Nanobody substitutions against a HicB-like antitoxin

An isoleucine on a strand of the target, a HicB-like antitoxin domain-containing protein, lies against several side chains of the starting nanobody's second binding loop, CDR2. CDR1 and CDR3 meet a target helix. All structures and outcomes here are computed predictions, and none is confirmed by experiment.

Target sequence: MKIGYYAIFDYNEYDEKEEAYGISISFPDIPECISCARSEEEGLLMAQEALKLNTLTMQVYELPKMTPLKDINLKDNEKAFFISYNTEDIDLSEFTFYDDEGNVIFLQRK

Starting nanobody: EVQLVESGGGLVQAGGSLRLSCVASGITIDDAFMAWYRQPPGNERDWVATIAPHVTNYADSVKGRFTVSRDNAKNTLYLQMNSLEPEDTATYYCWDARNNIWGQGTLVTVSS

Backbone model:
């Protein structure tokens, strides 16, 4: 199953001459899903990691509706990127997820 | 093995303040992806705040009143709660996303 949402990269504090995490990353449809990066290339990877971490345990009916790009209000120092992954491509052996009762959980497949 | 232990909950009057602690073991929190959630009595668990390396975000209902932070030397995540309202009454949980581990929770009761 493909999971995808637009991420907003905020460059307001970005200085390419510094090794600081100057790019702030957020997902309008998943407010808890945030990250940061030192470069745009790193940010694309970090955005995907954040999306996976916040959605791997969701049931299909729990996934928020994706806001289309045309409905996203970008500020002057922001860019939008479509971030996605396929749940079938995830090596679940590298992730251990537990429910509230301590049971191991995995993504539900269609 | 990752463990999270919350503390600092209690009974407080509306307008008061509390600071919750989440002591972590089995991970180093300085680069962790962690969050606070709360479960009001008889309701589902709601997101409160997230902290990731160098970035934080908050639910709209708590922005300006709550602050998430970490103390790397103590391996402890904090939630500073100011201007508490009766609607903030809940059991508060910390969560580590990479391991999907929850603490057992700490109860906050805000009286009017």
């Amino acid at each position: 199953m493909k999971i995808g949402y637009y991420a907003i990269f905020d460059y307001n504090e970005y200085d390419e001459k510094e090794e600081a995490y100057g790019i702030s990353i957020s997902f309008p449809d998943i407010p808890e899903c945030i990250s940061c990066a030192r470069s745009e290339e790193e940010g694309l990877l970090m955005a995907q990691e954040a999306l996976k971490l916040n959605t791997l345990t969701m049931q299909v009916y729990e996934l928020p509706k994706m806001t289309p790009l045309k409905d996203i209000n970008l500020k002057d120092n922001e860019k939008a990127f479509f971030i996605s992954y396929n749940t079938e491509d995830i090596d679940l052996s590298e992730f251990t997820f537990y429910d509230d009762e301590g049971n191991v959980i995995f993504l539900q497949r269609k | 093995e990752v463990q999270l232990v919350e503390s600092g909950g209690g009974l407080v009057q509306a307008g008061g303040s509390l600071r919750l602690s989440c002591v972590a073991s089995g991970i180093t929190i300085d680069d962790a992806f962690m969050a606070w959630y709360r479960q009001p009595p008889g309701n589902e668990r709601d997101w409160v705040a997230t902290i990731a390396p160098h970035v934080t975000n908050y639910a709209d209902s708590v922005k300006g009143r709550f602050t998430v932070s970490r103390d790397n030397a103590k391996n402890t995540l904090y939630l500073q709660m100011n201007s508490l309202e009766p609607e903030d009454t809940a059991t508060y949980y910390c969560w580590d996303a990479r391991n999907n581990i929850w603490g057992q929770g700490t109860l906050v009761t805000v009286s009017s």

Numbering is sequential along each chain and follows no antibody scheme. Every substitution is in the binder, and each step starts from the working design, the best so far.

The first step, Thr56→Asp, changes a CDR2 residue that only grazes target Ile34. It weakens predicted binding and is dropped. No reliable pose emerges, though a charge may be unwelcome beside that nonpolar side chain.

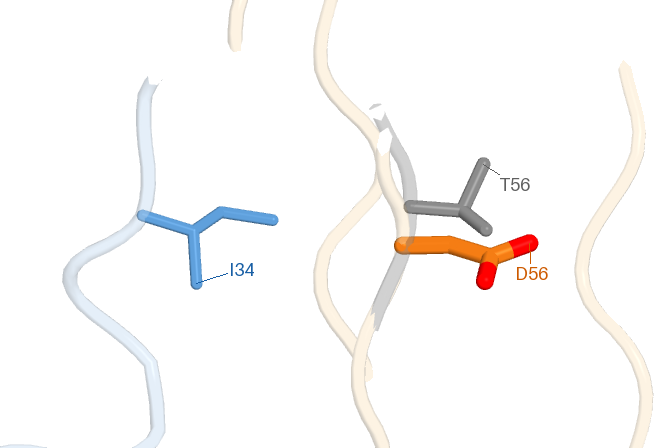
Thr56→Asp near target Ile34, with the old side chain gray, the new one orange and target residues blue. Throughout, dashed lines are the polar contacts of just the one model drawn; the text follows the consensus of the predictions, so the two can differ.

Ala97→Ser adds a hydroxyl in CDR3, where alanine brushes target Leu53. In silico, affinity declines relative to the working design. The binder's placement is uncertain, leaving the cause open.

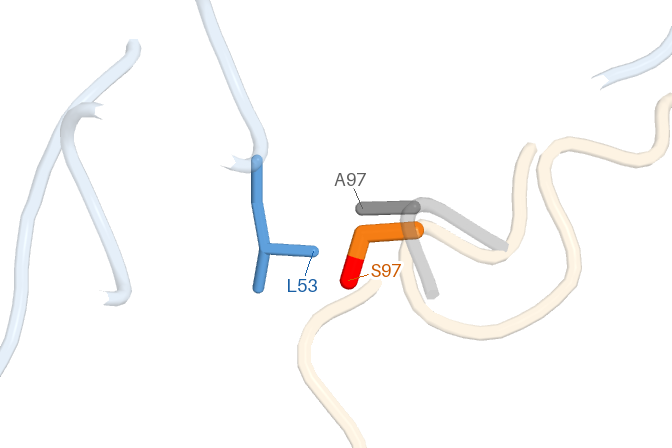
Ala97→Ser overlaid on the earlier pose, beside target Leu53.

Arg98→Lys replaces a CDR3 arginine that forms a salt bridge with target Glu49 and rests on Leu53. Predicted affinity falls, and no dependable pose remains. Lysine keeps the charge, so arginine's reach or its broad hydrogen-bonding tip probably matters too.

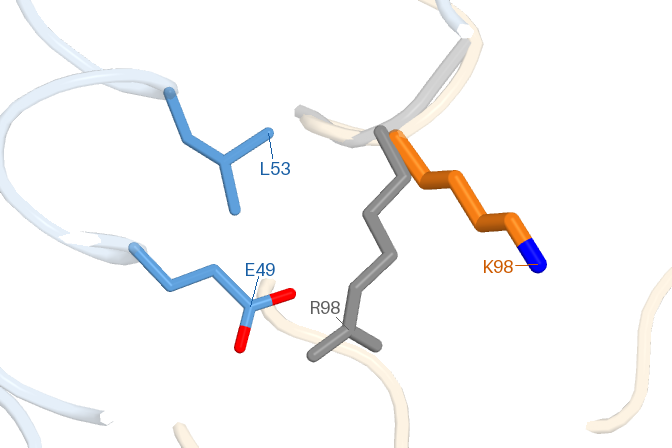
Arg98→Lys overlaid on the earlier pose, with target Glu49 and Leu53.

Met34→Leu + Pro53→Arg alters a CDR1 methionine with no lasting target contact and a CDR2 proline that skims target Cys36. Predicted affinity is gained, and both enter the working design. Binder Leu34 makes no steady contact either, but Arg53 hydrogen-bonds to target Tyr21 and lies against Tyr21 and Cys36. Binder His54 adds a hydrogen bond to the Tyr21 backbone, and binder Val55 reaches target Ser24. The contacts suggest a role for arginine, but neither substitution is tested alone.

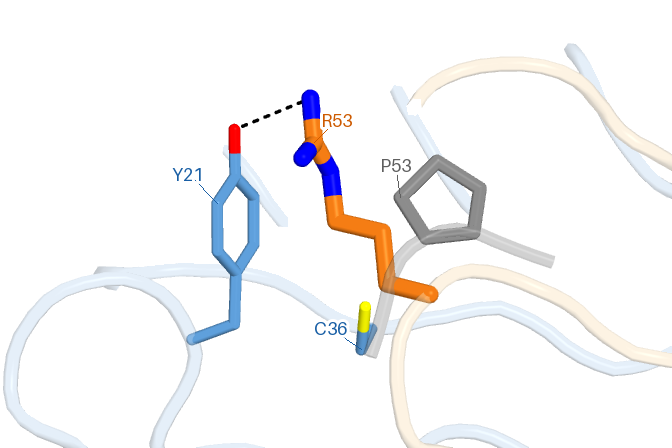
Pro53→Arg with target Tyr21 and Cys36.

Ala52→Ser + Arg53→Gly replaces that arginine and its CDR2 neighbor, which sits on target Ile34. This binder is predicted to stick far worse than the working design and has no trustworthy pose. Losing the Tyr21 contacts, loosening the loop and adding a hydroxyl could each contribute.

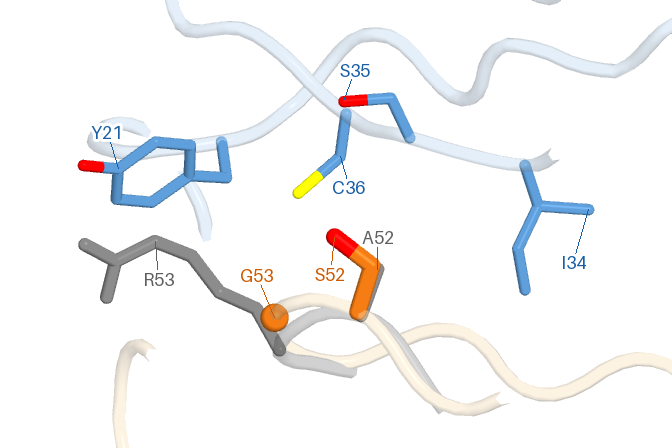
Ala52→Ser + Arg53→Gly overlaid on the earlier pose, with target Tyr21, Ile34 and Cys36.

Arg98→His exchanges the salt-bridge partner of target Glu49. The prediction is a far less potent binder, with its placement unresolved. Histidine, shorter and mostly neutral, probably cannot maintain the pairing.

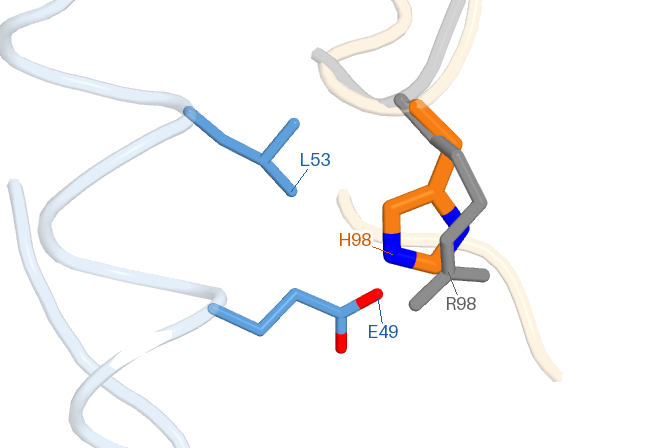
Arg98→His overlaid on the earlier pose, with target Glu49 and Leu53.

Phe33→Leu + Arg98→Val replaces the CDR1 ring on target Ala50 along with the arginine paired to Glu49. Together they greatly weaken predicted binding. No clear pose survives, and the cost cannot be divided between ring and salt bridge.

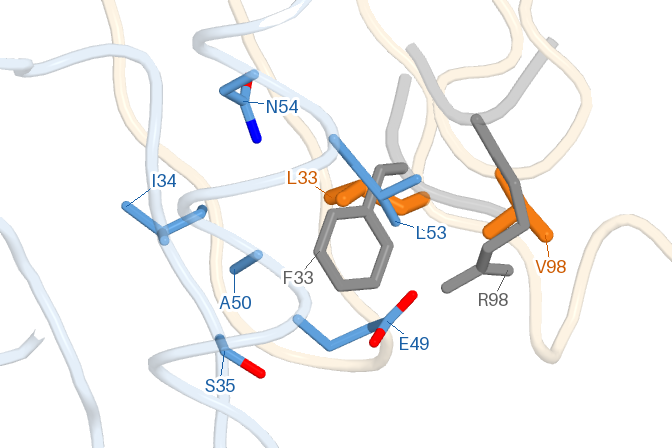
Phe33→Leu + Arg98→Val with target Glu49, Ala50 and Leu53.

Val55→Tyr + Ile101→Val changes a CDR2 valine nestled against target Ser24, Ile34 and Cys36, and a CDR3 residue currently without steady contact. In silico, affinity declines sharply. The pose is uncertain; tyrosine may be too bulky here, though its effect is not isolated.

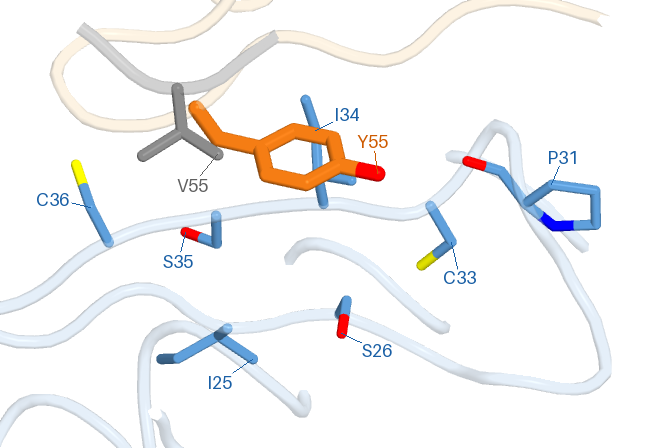
Val55→Tyr overlaid on the earlier pose, with target Ile34, Ser35 and Cys36.

Phe33→Lys + Asn100→Asp puts charges in place of the ring on target Ala50 and a CDR3 asparagine that grazes target Thr96. Predicted affinity falls steeply, with no reliable placement. Burying lysine against the helix may be costly, but the aspartate could also contribute.

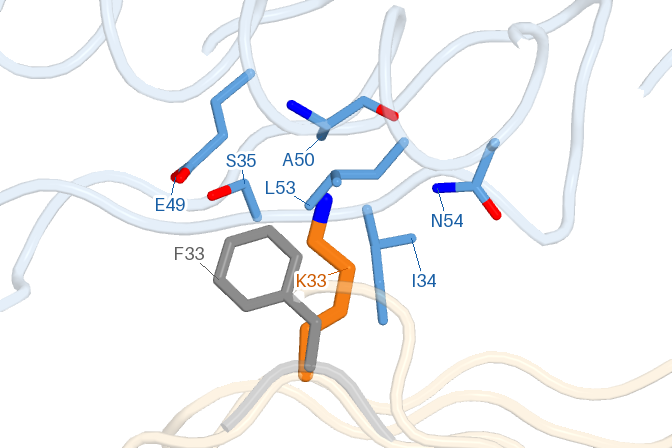
Phe33→Lys overlaid on the earlier pose, with target Ala50, Leu53 and Asn54.

Ala52→Val enlarges the small side chain on target Ile34. Considerable predicted affinity is gained, and valine joins the working design. It contacts both Ile34 and Ser35 of the target, while binder Arg98 adds packing against Glu49. The extra methyl groups plausibly fill space along the strand.

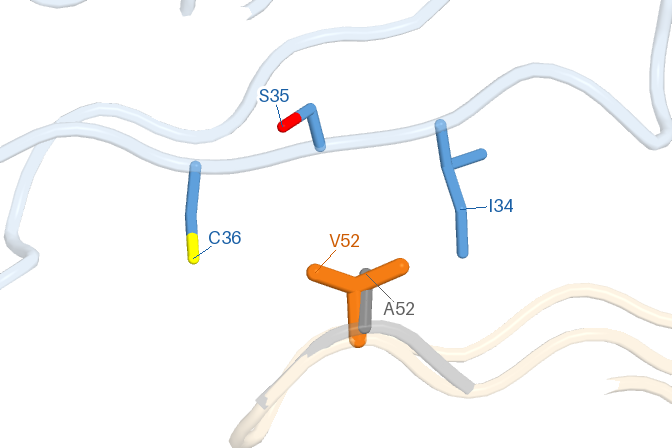
Ala52→Val with target Ile34, Ser35 and Cys36.

Thr56→Pro revisits the threonine that brushes target Ile34. This binder is expected to stick far worse than the working design. Proline still skims Ile34, but the pose shifts: binder His54, Val55 and Arg98 lose their packing against target Cys36, Ile34 and Glu49, respectively. Proline's constrained backbone probably distorts CDR2.

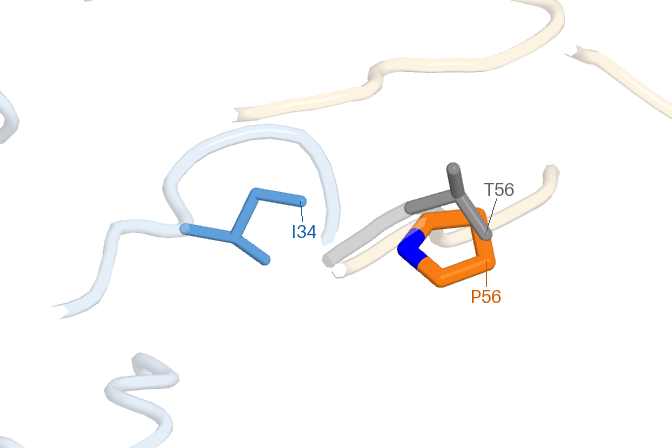
Thr56→Pro beside target Ile34.

Asn57→Asp alters a CDR2 amide that hydrogen-bonds to the backbone of target Pro31 and leans on Ile34. The modelled binder is much less potent and finds no convincing pose. Asparagine can donate a hydrogen bond to a backbone carbonyl and charged aspartate cannot, which likely explains the loss.

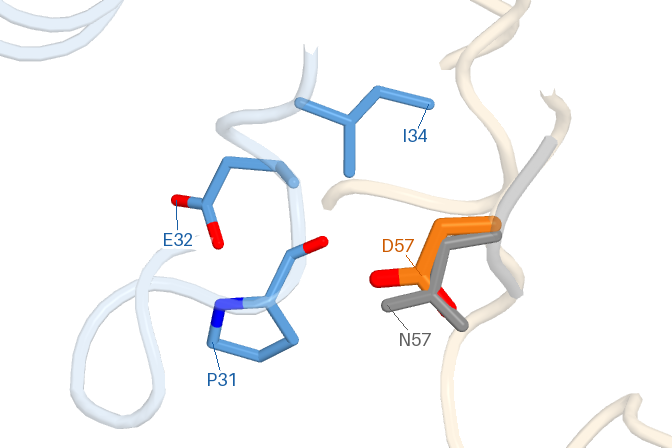
Asn57→Asp overlaid on the earlier pose, with target Pro31, Glu32 and Ile34.

Phe33→Tyr adds a hydroxyl to the ring now lying against target Ala50, Leu53 and Asn54. It strengthens predicted binding and is carried forward. Tyrosine hydrogen-bonds to target Asn54 and the Ile34 backbone while contacting Ile34, Ala50 and Leu53. Linking strand and helix apparently outweighs the packing lost by binder Val52 on the strand and by binder Asn100 on target Phe97.

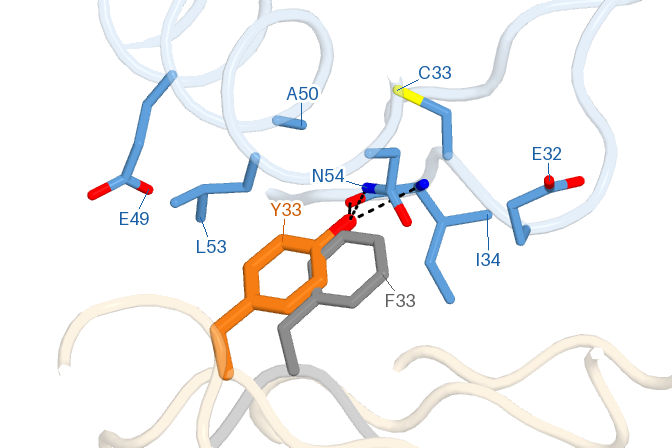
Phe33→Tyr with target Ile34, Ala50, Leu53 and Asn54.

Tyr33→Thr + Ala97→His replaces that bridging tyrosine and the alanine now resting on target Leu53. In silico, affinity declines steeply. Histidine keeps the Leu53 contact, but threonine holds nothing steadily. Binder Val52 regains the strand, while His54 and Val55 leave target Cys36, and binder Glu44 trades one nearby negative charge, target Glu62, for another, Asp100. The missing ring is a plausible cause, although histidine may share the cost.

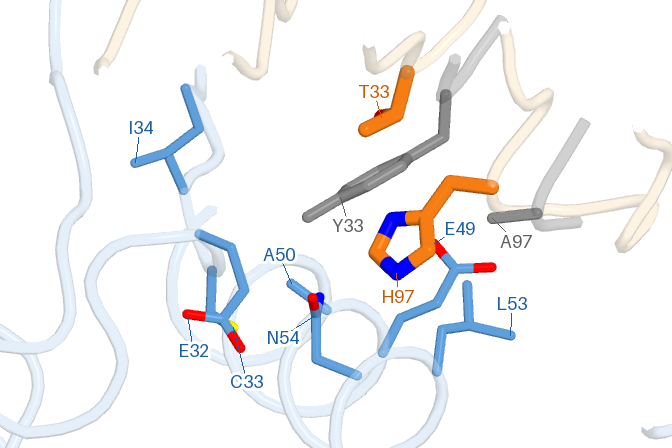
Tyr33→Thr + Ala97→His with target Ile34, Ala50, Leu53 and Asn54.

Arg98→Ser shortens the side chain that pairs with target Glu49 and lies along Glu49 and Leu53. Predicted affinity falls. Serine retains only a glancing contact with Leu53, so the lost salt bridge and packing are the likely reason.

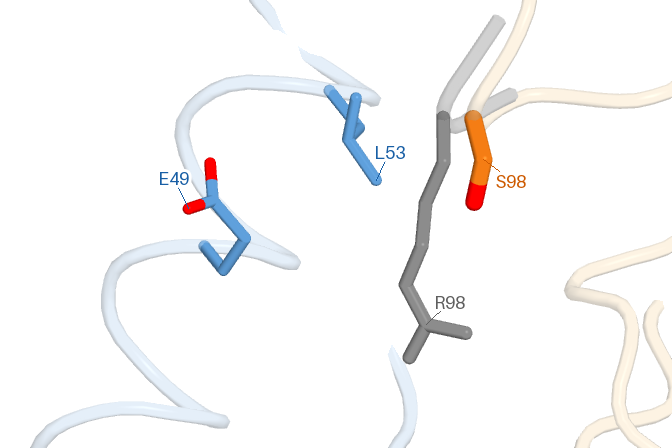
Arg98→Ser with target Glu49 and Leu53.

Tyr33→Leu + Ala97→Gly trims the ring spanning strand and helix and removes the methyl on target Leu53. Predicted affinity is lost. Leucine contacts only target Ala50, and glycine scarcely reaches Leu53. Renewed packing by binder Val52 on the strand and Val55 on target Ser24 seems insufficient to compensate.

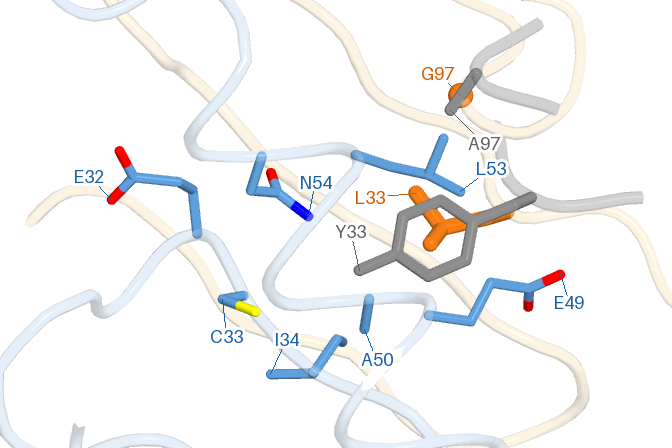
Tyr33→Leu + Ala97→Gly with target Ile34, Ala50, Leu53 and Asn54.

Val52→Gln changes a valine that now only skims target Ile34, Ser35 and Cys36. This binder is predicted to stick far worse than the working design. Glutamine settles against Ser35, and binder Arg98 loses its packing on Glu49. A long polar side chain may fit poorly here, though the contacts hardly explain so large a drop.

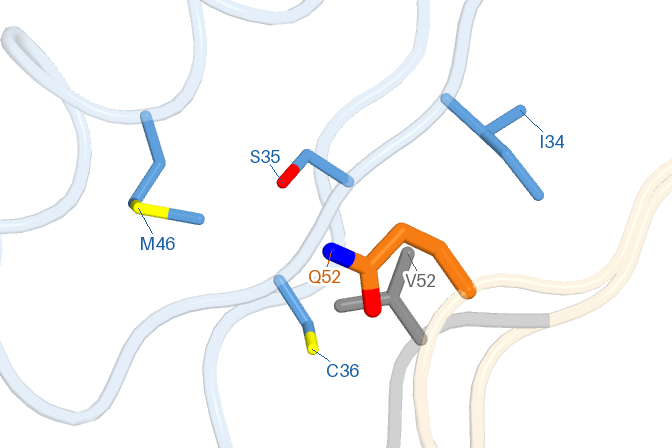
Val52→Gln with target Ile34, Ser35, Cys36 and Met46.

Thr50→Ile replaces a CDR2 threonine that hydrogen-bonds to the backbone of target Glu32 and touches Ile34. It greatly weakens predicted binding. Isoleucine contacts both residues and binder Val52 regains Ile34, but the hydrogen bond is gone. Nonpolar bulk probably covers a backbone group that needs a partner.

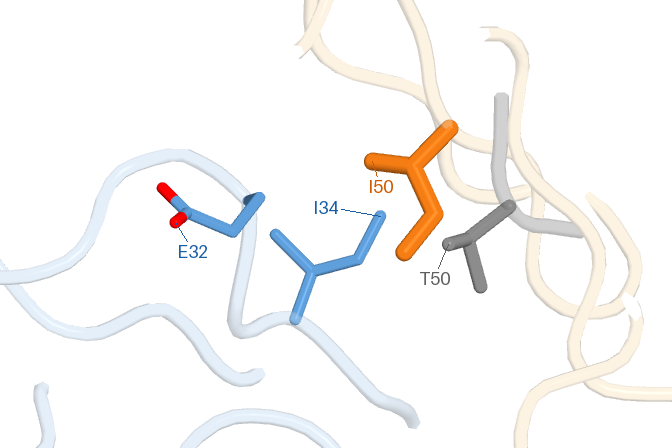
Thr50→Ile with target Glu32 and Ile34.

The best design overall carries Phe33→Tyr + Met34→Leu + Ala52→Val + Pro53→Arg. Its interface is confidently modelled, and its predicted binding is far better than at the start.

Final nanobody: EVQLVESGGGLVQAGGSLRLSCVASGITIDDAYLAWYRQPPGNERDWVATIVRHVTNYADSVKGRFTVSRDNAKNTLYLQMNSLEPEDTATYYCWDARNNIWGQGTLVTVSS

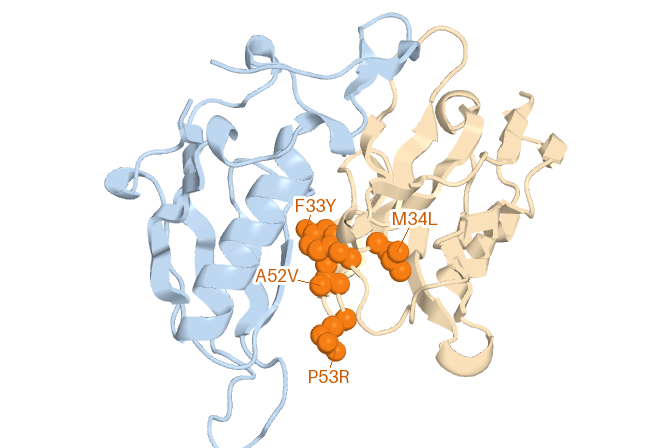
The final complex, with the target pale blue, the binder pale orange and side chains that differ from the start as orange spheres.

The predictions favor a binder that surrounds target Ile34 while satisfying the nearby backbone. Binder Thr50 and Asn57 supply hydrogen bonds to target Glu32 and Pro31, where framework Trp47 also rests. Binder position 33 does best with tyrosine, linking strand to helix, and position 98 with arginine, which pairs with target Glu49 and outperforms lysine, histidine and serine. Compact nonpolar side chains suit the binder's snug spots: valine at 52, probably valine at 55, and alanine at 97. Binder Arg53 and His54 cover target Tyr21 and Cys36, although arginine's benefit is seen only alongside Leu34.

The predictions disfavor aspartate at binder position 56 or 57, proline at 56, glutamine at 52, and trading the hydroxyl at 50 for nonpolar bulk. Variants that lose the ring at 33 or gain one at 55 also fare worse, though each carries a second substitution.